# Substitutions in a minibinder against a bacterial BIG2 domain-containing protein

Target sequence: MRRIRLTALLLLVACDNPMTIPVAMSISISPAELSFTAIGQTASVIATVKDQNGAPMAAMIEWMTTDESVASISSEGPVSSITVTSAGTGTATIVASSHPVAVSAAVTVVQDSGATTTLPSADRG

Starting binder: DEEIFYYLIRYIKKEGRKKRRYVIKYNDISYFFSIDENNYLYFVAATKDGEIIKQGEKLAFLQ

Co-folded model of the target and the binder:
């Protein structure tokens, strides 16, 4: 009951917005597919939020991965560009979100033989 | 969907709120949640086979 004002506010957010005030209508991600051929490779990923007119707008972006052991991310936000690192073989999904819109990128990591088996020993005397 | 929400609440309470972002996998679907600075829990998205099948909604205040 005391949360009626919050519910009404939520409904008002779903109402028509003036065309001159940017409202997040979509989010895109580039690239939407990442294919790594070894562990330890990196790629940049950028997310763009667009308003009701299709124009890029400023937005705080949250980033998440389904599996950090396969695809790790350099930041959970609010940045619009992150670095994805292949951390292990397998598949993972990266999600970029500016509530209520979200978009995903698919990550596949395979490993050519031998690329990760040669680690230098840590040595301090 | 509501079952996963209640599982998440119990999980966050057990963890002591160390994280602001959670991913839960159930029946080949990955569910993404976040908690904002005001302790409000949001459902961010659900993905299946790397694709978004459902997008965000505001869920609840956490105490």
């Amino acid at each position: 009951m005391r949360r009626i004002r919050l519910t009404a506010l939520l409904l008002l957010v779903a109402c028509d917005n003036p065309m001159t005030i940017p409202v997040a209508m979509s989010i895109s991600i580039s690239p939407a597919e990442l294919s790594f051929t070894a562990i330890g490779q990196t790629a940049s990923v950028i997310a763009t939020v667009k308003d009701q007119n299709g124009a890029p707008m400023a937005a705080m972006i949250e980033w998440m991965t389904t599996d950090e052991s396969v695809a790790s991310i350099s930041s959970e936000g609010p940045v619009s560009s992150i670095t994805v690192t292949s951390a292990g073989t397998g598949t993972a999904t990266i999600v970029a979100s500016s509530h209520p819109v979200a978009v995903s990128a698919a990550v596949t990591v395979v490993q050519d033989s031998g690329a990760t088996t040669t680690l230098p020993s840590a040595d301090r005397g | 969907d509501e079952e996963i929400f209640y599982y998440l609440i119990r999980y966050i309470k057990k963890e002591g709120r160390k994280k602001r972002r959670y991913v839960i996998k159930y029946n080949d679907i990955s569910y993404f949640f976040s908690i904002d600075e005001n302790n409000y829990l949001y459902f961010v998205a659900a993905t299946k086979d790397g694709e978004i099948i459902k997008q965000g909604e505001k869920l609840a205040f956490l105490q």

Every structure and outcome here is a prediction, with no binding experiment behind it.

## Round 1: Q55->W

Q: The binder's loop residue Q55 hydrogen-bonds to the backbone of target A102. What happens with tryptophan there?

A: The variant is predicted to bind far worse. W55 lies against target V101 and A102, but its hydrogen bond is gone, as is the backbone bond between binder G56 and target P100. The bulky ring probably displaces the loop.

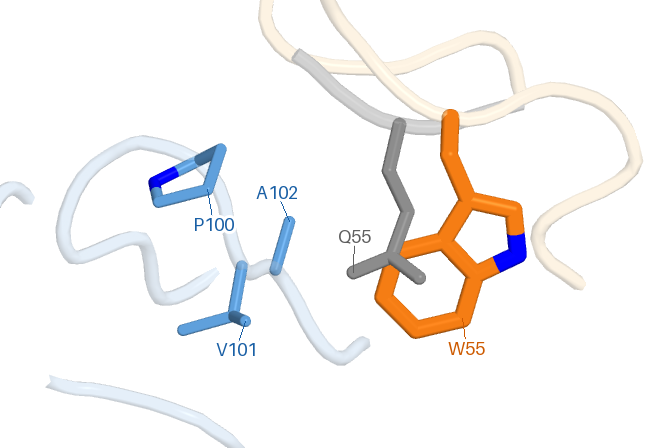
Q55->W beside target P100, V101 and A102, with the old side chain gray, the new one orange and target residues blue. Here and below, any dashes link polar atoms that lie close in one sampled model; a bond that most other predictions lack is treated as absent in the text.

## Round 2: V44->T

Q: V44, in the binder's third strand, rests on target M64. How does the similarly shaped threonine fare?

A: It is inferior by the score. T44 still meets M64 and binder K25 gains a hydrogen bond to the backbone of target T66, but binder R21 loses its salt bridge to target E62. A hydroxyl likely suits this greasy spot poorly.

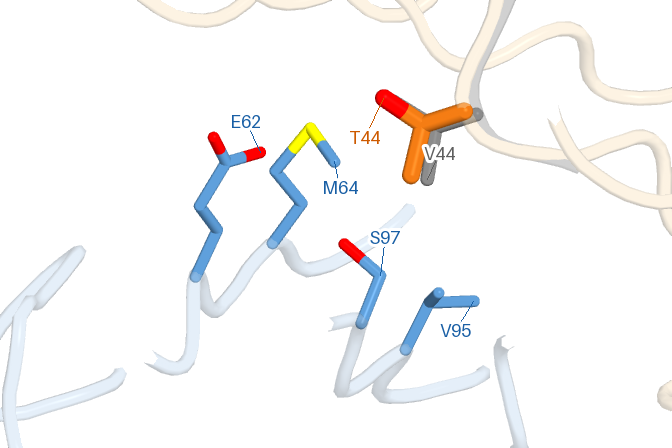
V44->T with target E62, M64, V95 and S97.

## Round 3: F43->L

Q: Binder F43, in the same strand, only grazes target H99. What does leucine do?

A: The substitution is predicted to be advantageous, and this variant becomes the parent. L43 makes no lasting target contact, and binder T47 loses touch with target T93, so the contacts do not explain the gain.

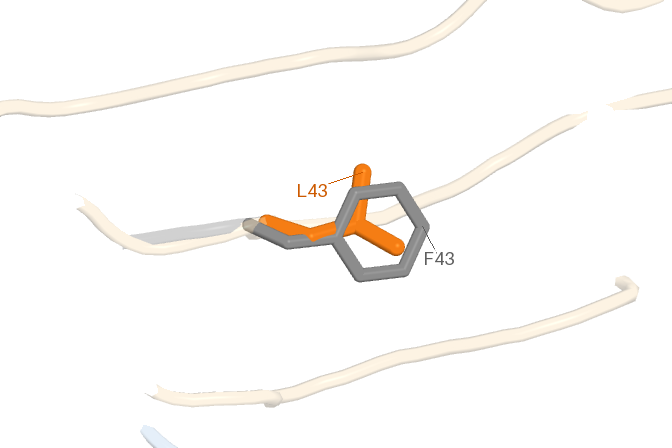
The binder's F43->L site.

## Round 4: F32->L

Q: F32, in the binder's second strand, covers target M64, T66 and V95. What if it becomes leucine?

A: The design is predicted to bind better, making F32->L/F43->L the parent. L32 keeps the same partners. Binder K25 gains a salt bridge to target D67, while binder S30 and T47 settle against target T66 and T93, respectively. The smaller hydrophobic side chain may let the two sheets sit closer.

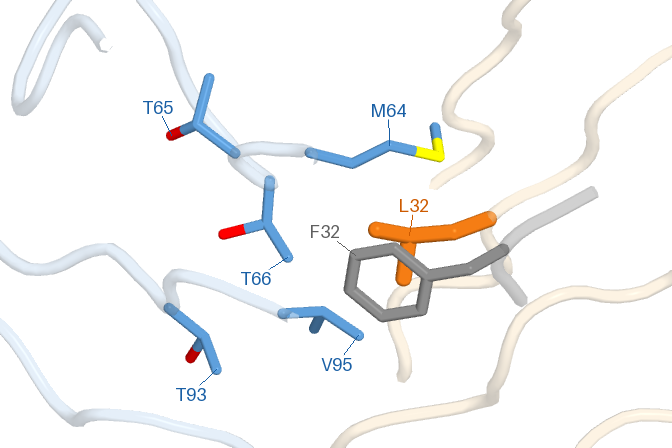
F32->L with target M64, T65, T66, T93 and V95.

## Round 5: K58->R

Q: K58, in the binder's fifth strand, brushes target H99. Does arginine change anything?

A: The swap is predicted to be tolerated, with no gain, so the parent stays. R58 keeps both the positive charge and the marginal contact.

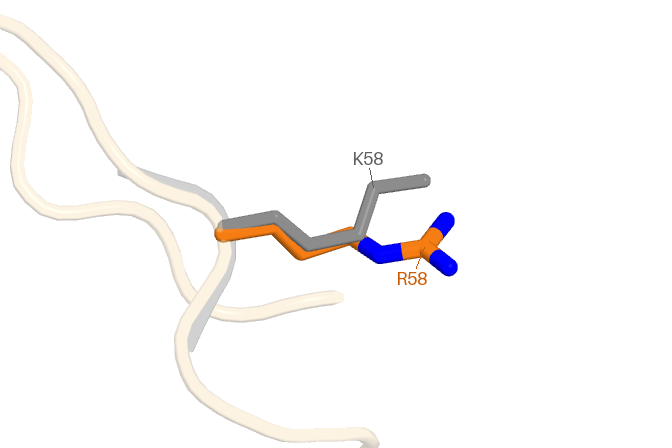
The binder's K58->R site.

## Round 6: E2->D

Q: E2, in the binder's helix, has no persistent target contact. What comes of shortening it to aspartate?

A: The variant is level with the parent by the score and is not kept. D2 also stays off the target, and a new contact between binder Q55 and target V101 brings no evident benefit.

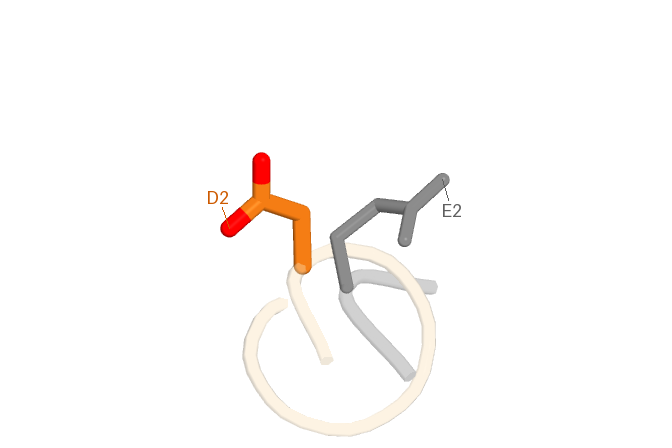
The binder's E2->D site.

## Round 7: F33->H

Q: Binder F33, in the second strand, makes only glancing contact with target M64. How does histidine do?

A: It is predicted to be severely damaging, and the complex can no longer be modelled reliably. Since strand side chains alternate sides, F33 probably points away from the face carrying L32 and into the binder's core, where a polar ring could weaken the fold.

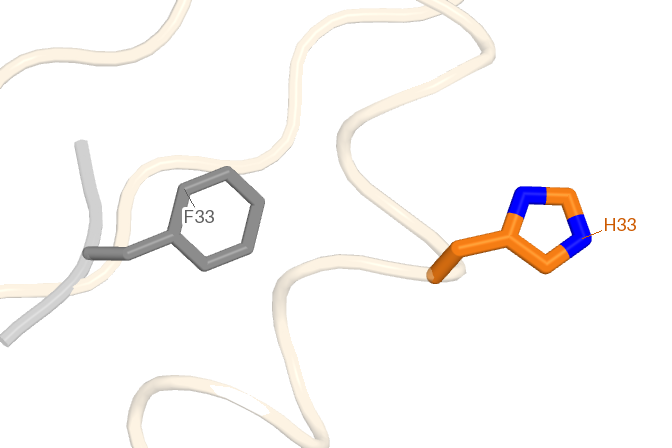
F33->H, with the variant overlaid on the parent's pose.

## Round 8: S34->T

Q: S34, in the binder's second strand, hydrogen-bonds to target E62. What is the effect of threonine?

A: Predicted binding is about the same, and the parent is retained. T34 has no stable target contact, and binder R21 no longer lies against E62. The serine's hydrogen bond appears dispensable.

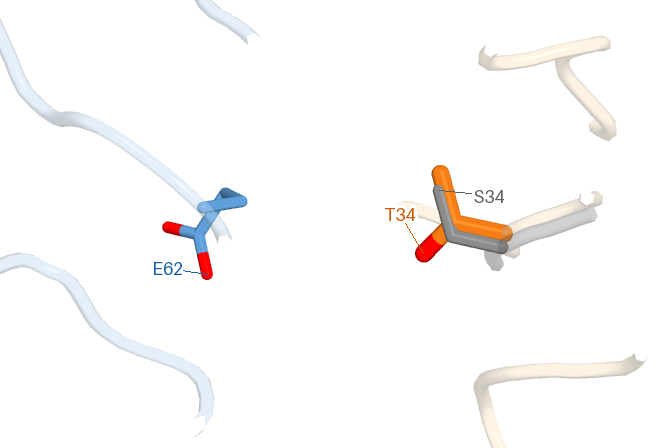
S34->T with target E62.

## Round 9: S34->D

Q: What if the same serine, with its bond to target E62, becomes aspartate?

A: This variant is predicted to bind worse. D34 makes no lasting target contact. Binder R21 slips off E62 and gains a hydrogen bond to the backbone of target E76, while binder K25 loses its bond to the backbone of target T66. Threonine gave up the E62 bond harmlessly, so repulsion between the acids is the likelier cause.

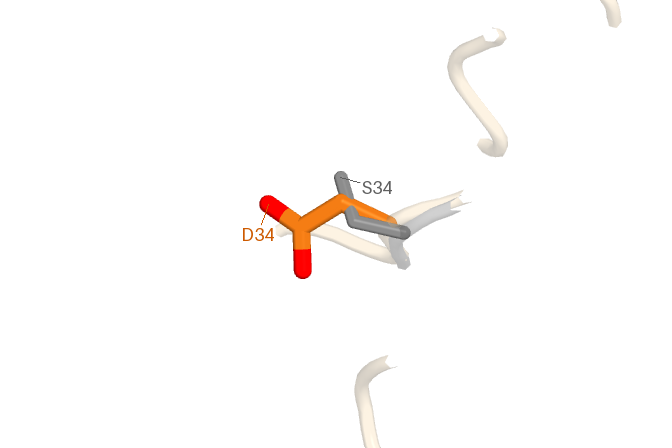
S34->D, with the parent overlaid on the variant's pose.

## Round 10: T47->W

Q: T47, in the binder's third strand, sits against target T93. What follows from tryptophan here?

A: The result is far inferior by the score, with no dependable binding arrangement. A large ring probably cannot fit where the small threonine meets the target's sheet.

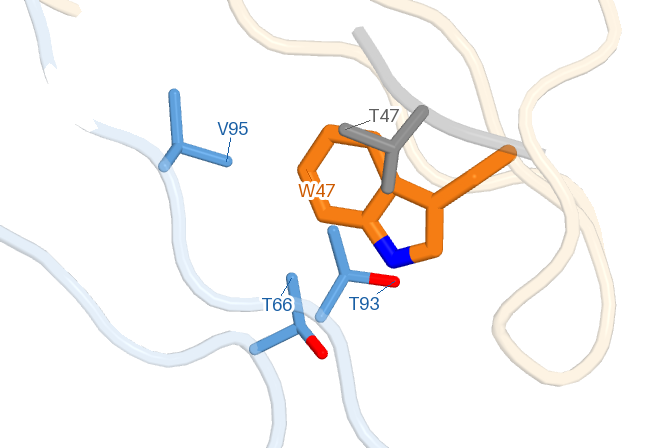
T47->W with target T66, T93 and V95.

## Round 11: A45->Y

Q: Binder A45, also in the third strand, lightly touches target V95 and A102. How does tyrosine fare?

A: Binding is predicted to be much worse, and the binder's placement becomes uncertain. Alanine's light contact may reflect a tight space that tyrosine overfills.

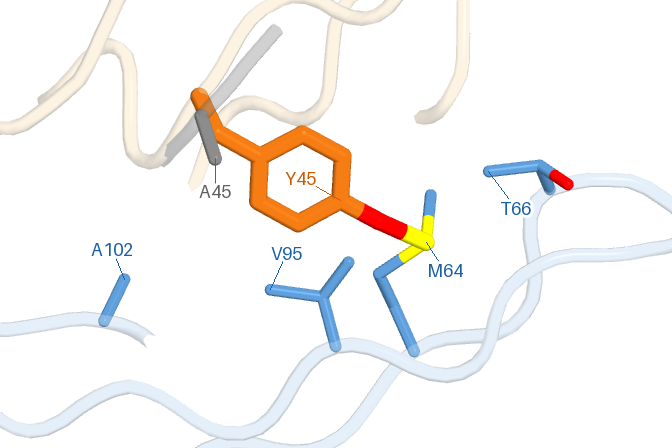
A45->Y with target M64, T66, V95 and A102.

## Round 12: E51->S

Q: E51, in the binder's fourth strand, skims target S104. What does serine bring?

A: It is predicted to be tolerated, without displacing the parent. S51 touches S104 just as faintly, suggesting that neither length nor charge matters much here.

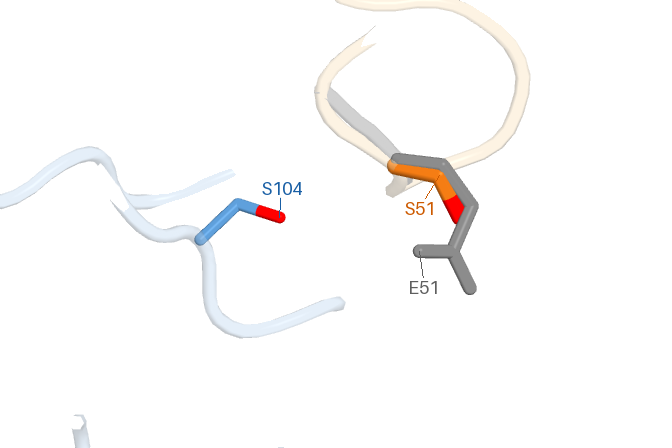
E51->S with target S104.

## Round 13: V44->I

Q: What happens when binder V44, resting on target M64, grows to isoleucine?

A: The two designs are comparable by the score, so valine stays. I44 keeps the M64 contact. Together with the threonine result, this suggests that nonpolar character matters more here than exact size.

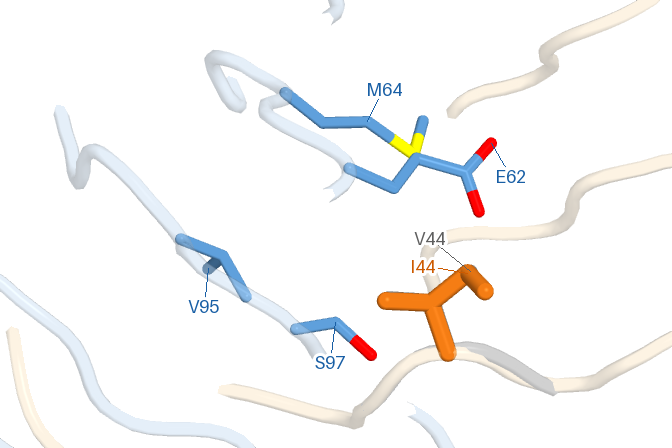
V44->I with target E62, M64, V95 and S97.

## Round 14: K25->M

Q: K25, in the binder's first strand, forms a salt bridge with target D67 and a hydrogen bond to the backbone of target T66. What does methionine do?

A: The variant is predicted to bind about as well and is not adopted. M25 loses both interactions. They may be worth little because water competes for exposed polar groups.

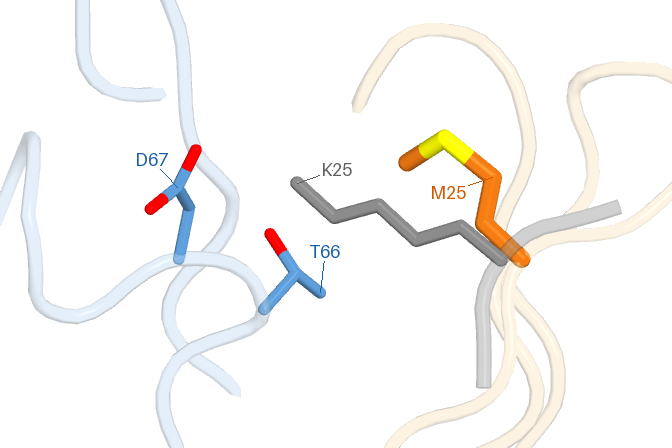
K25->M with target T66 and D67.

## Round 15: G50->I

Q: The binder's loop residue G50 hydrogen-bonds through its backbone to target S104. What if it becomes isoleucine?

A: The substitution is predicted to be highly damaging, leaving no trustworthy model of the complex. Glycine may allow a turn that branched isoleucine cannot adopt, or there may be no room for a side chain.

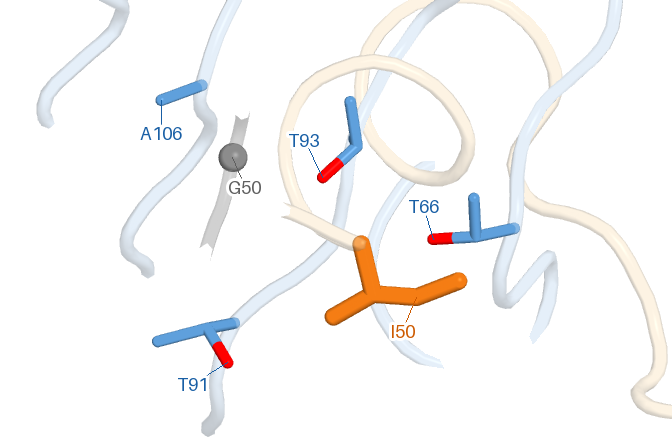
G50->I, overlaid on the parent's pose, with target T66, T91, T93 and A106.

## Round 16: Q55->E

Q: Binder Q55 now lies against target A102 as well as bonding to its backbone. How does glutamate compare?

A: It is predicted to be tolerated, and the parent stands. E55 loses the hydrogen bond and only skims target P100, V101 and A102. This supports bulk, more than the missing side-chain bond, as tryptophan's problem.

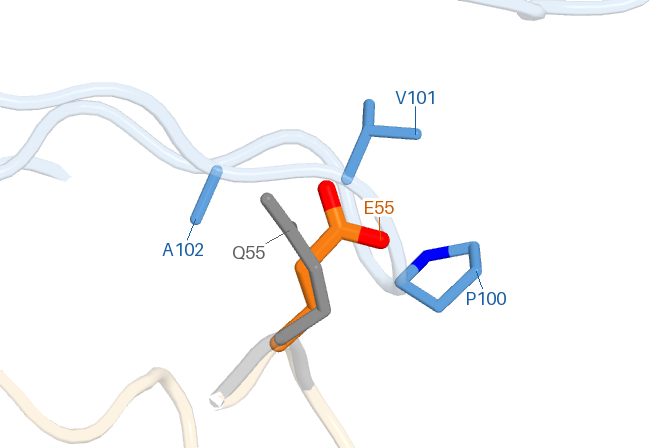
Q55->E with target P100, V101 and A102.

## The resulting design and what the target wants

The best design carries F32->L/F43->L. It is predicted to bind better than the starting binder, with a confidently modelled interface.

Final binder: DEEIFYYLIRYIKKEGRKKRRYVIKYNDISYLFSIDENNYLYLVAATKDGEIIKQGEKLAFLQ

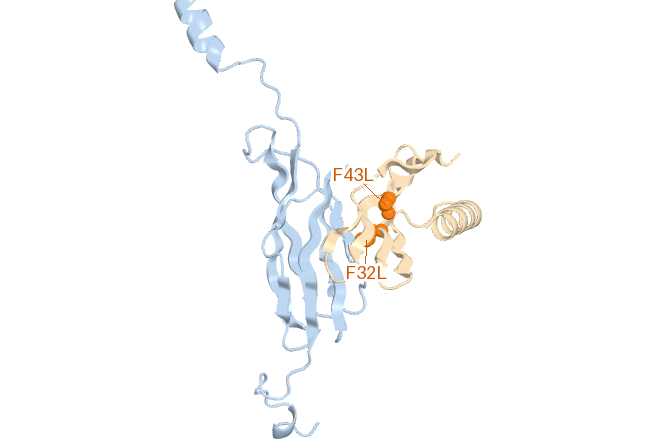
The final complex, with the target pale blue, the binder pale orange and the side chains that differ from the start as orange spheres.

The predictions favor a binder sheet that lays compact hydrophobic side chains on the target's strands. Binder L32 covers target M64, T66 and V95, and valine or isoleucine at binder position 44 meets M64. Small residues suit binder positions 45 and 47, and glycine suits 50, whose backbone bonds to target S104. Away from direct contact, leucine is favored over phenylalanine at 43, and phenylalanine over histidine at 33.

Other binder contacts are modelled but untested by substitution: I52 against target V95 and A102 through S104, R21 bridging to target E62 and E76, V23 and S30 on target T66, Y42 on target H99, and the backbone bond from G56 to target P100. The side-chain bonds of binder K25, S34 and Q55 each appear expendable.

The predictions argue against bulky residues at binder positions 45, 47, 50 and 55, polar ones at 33 and 44, and an acid at 34, near target E62.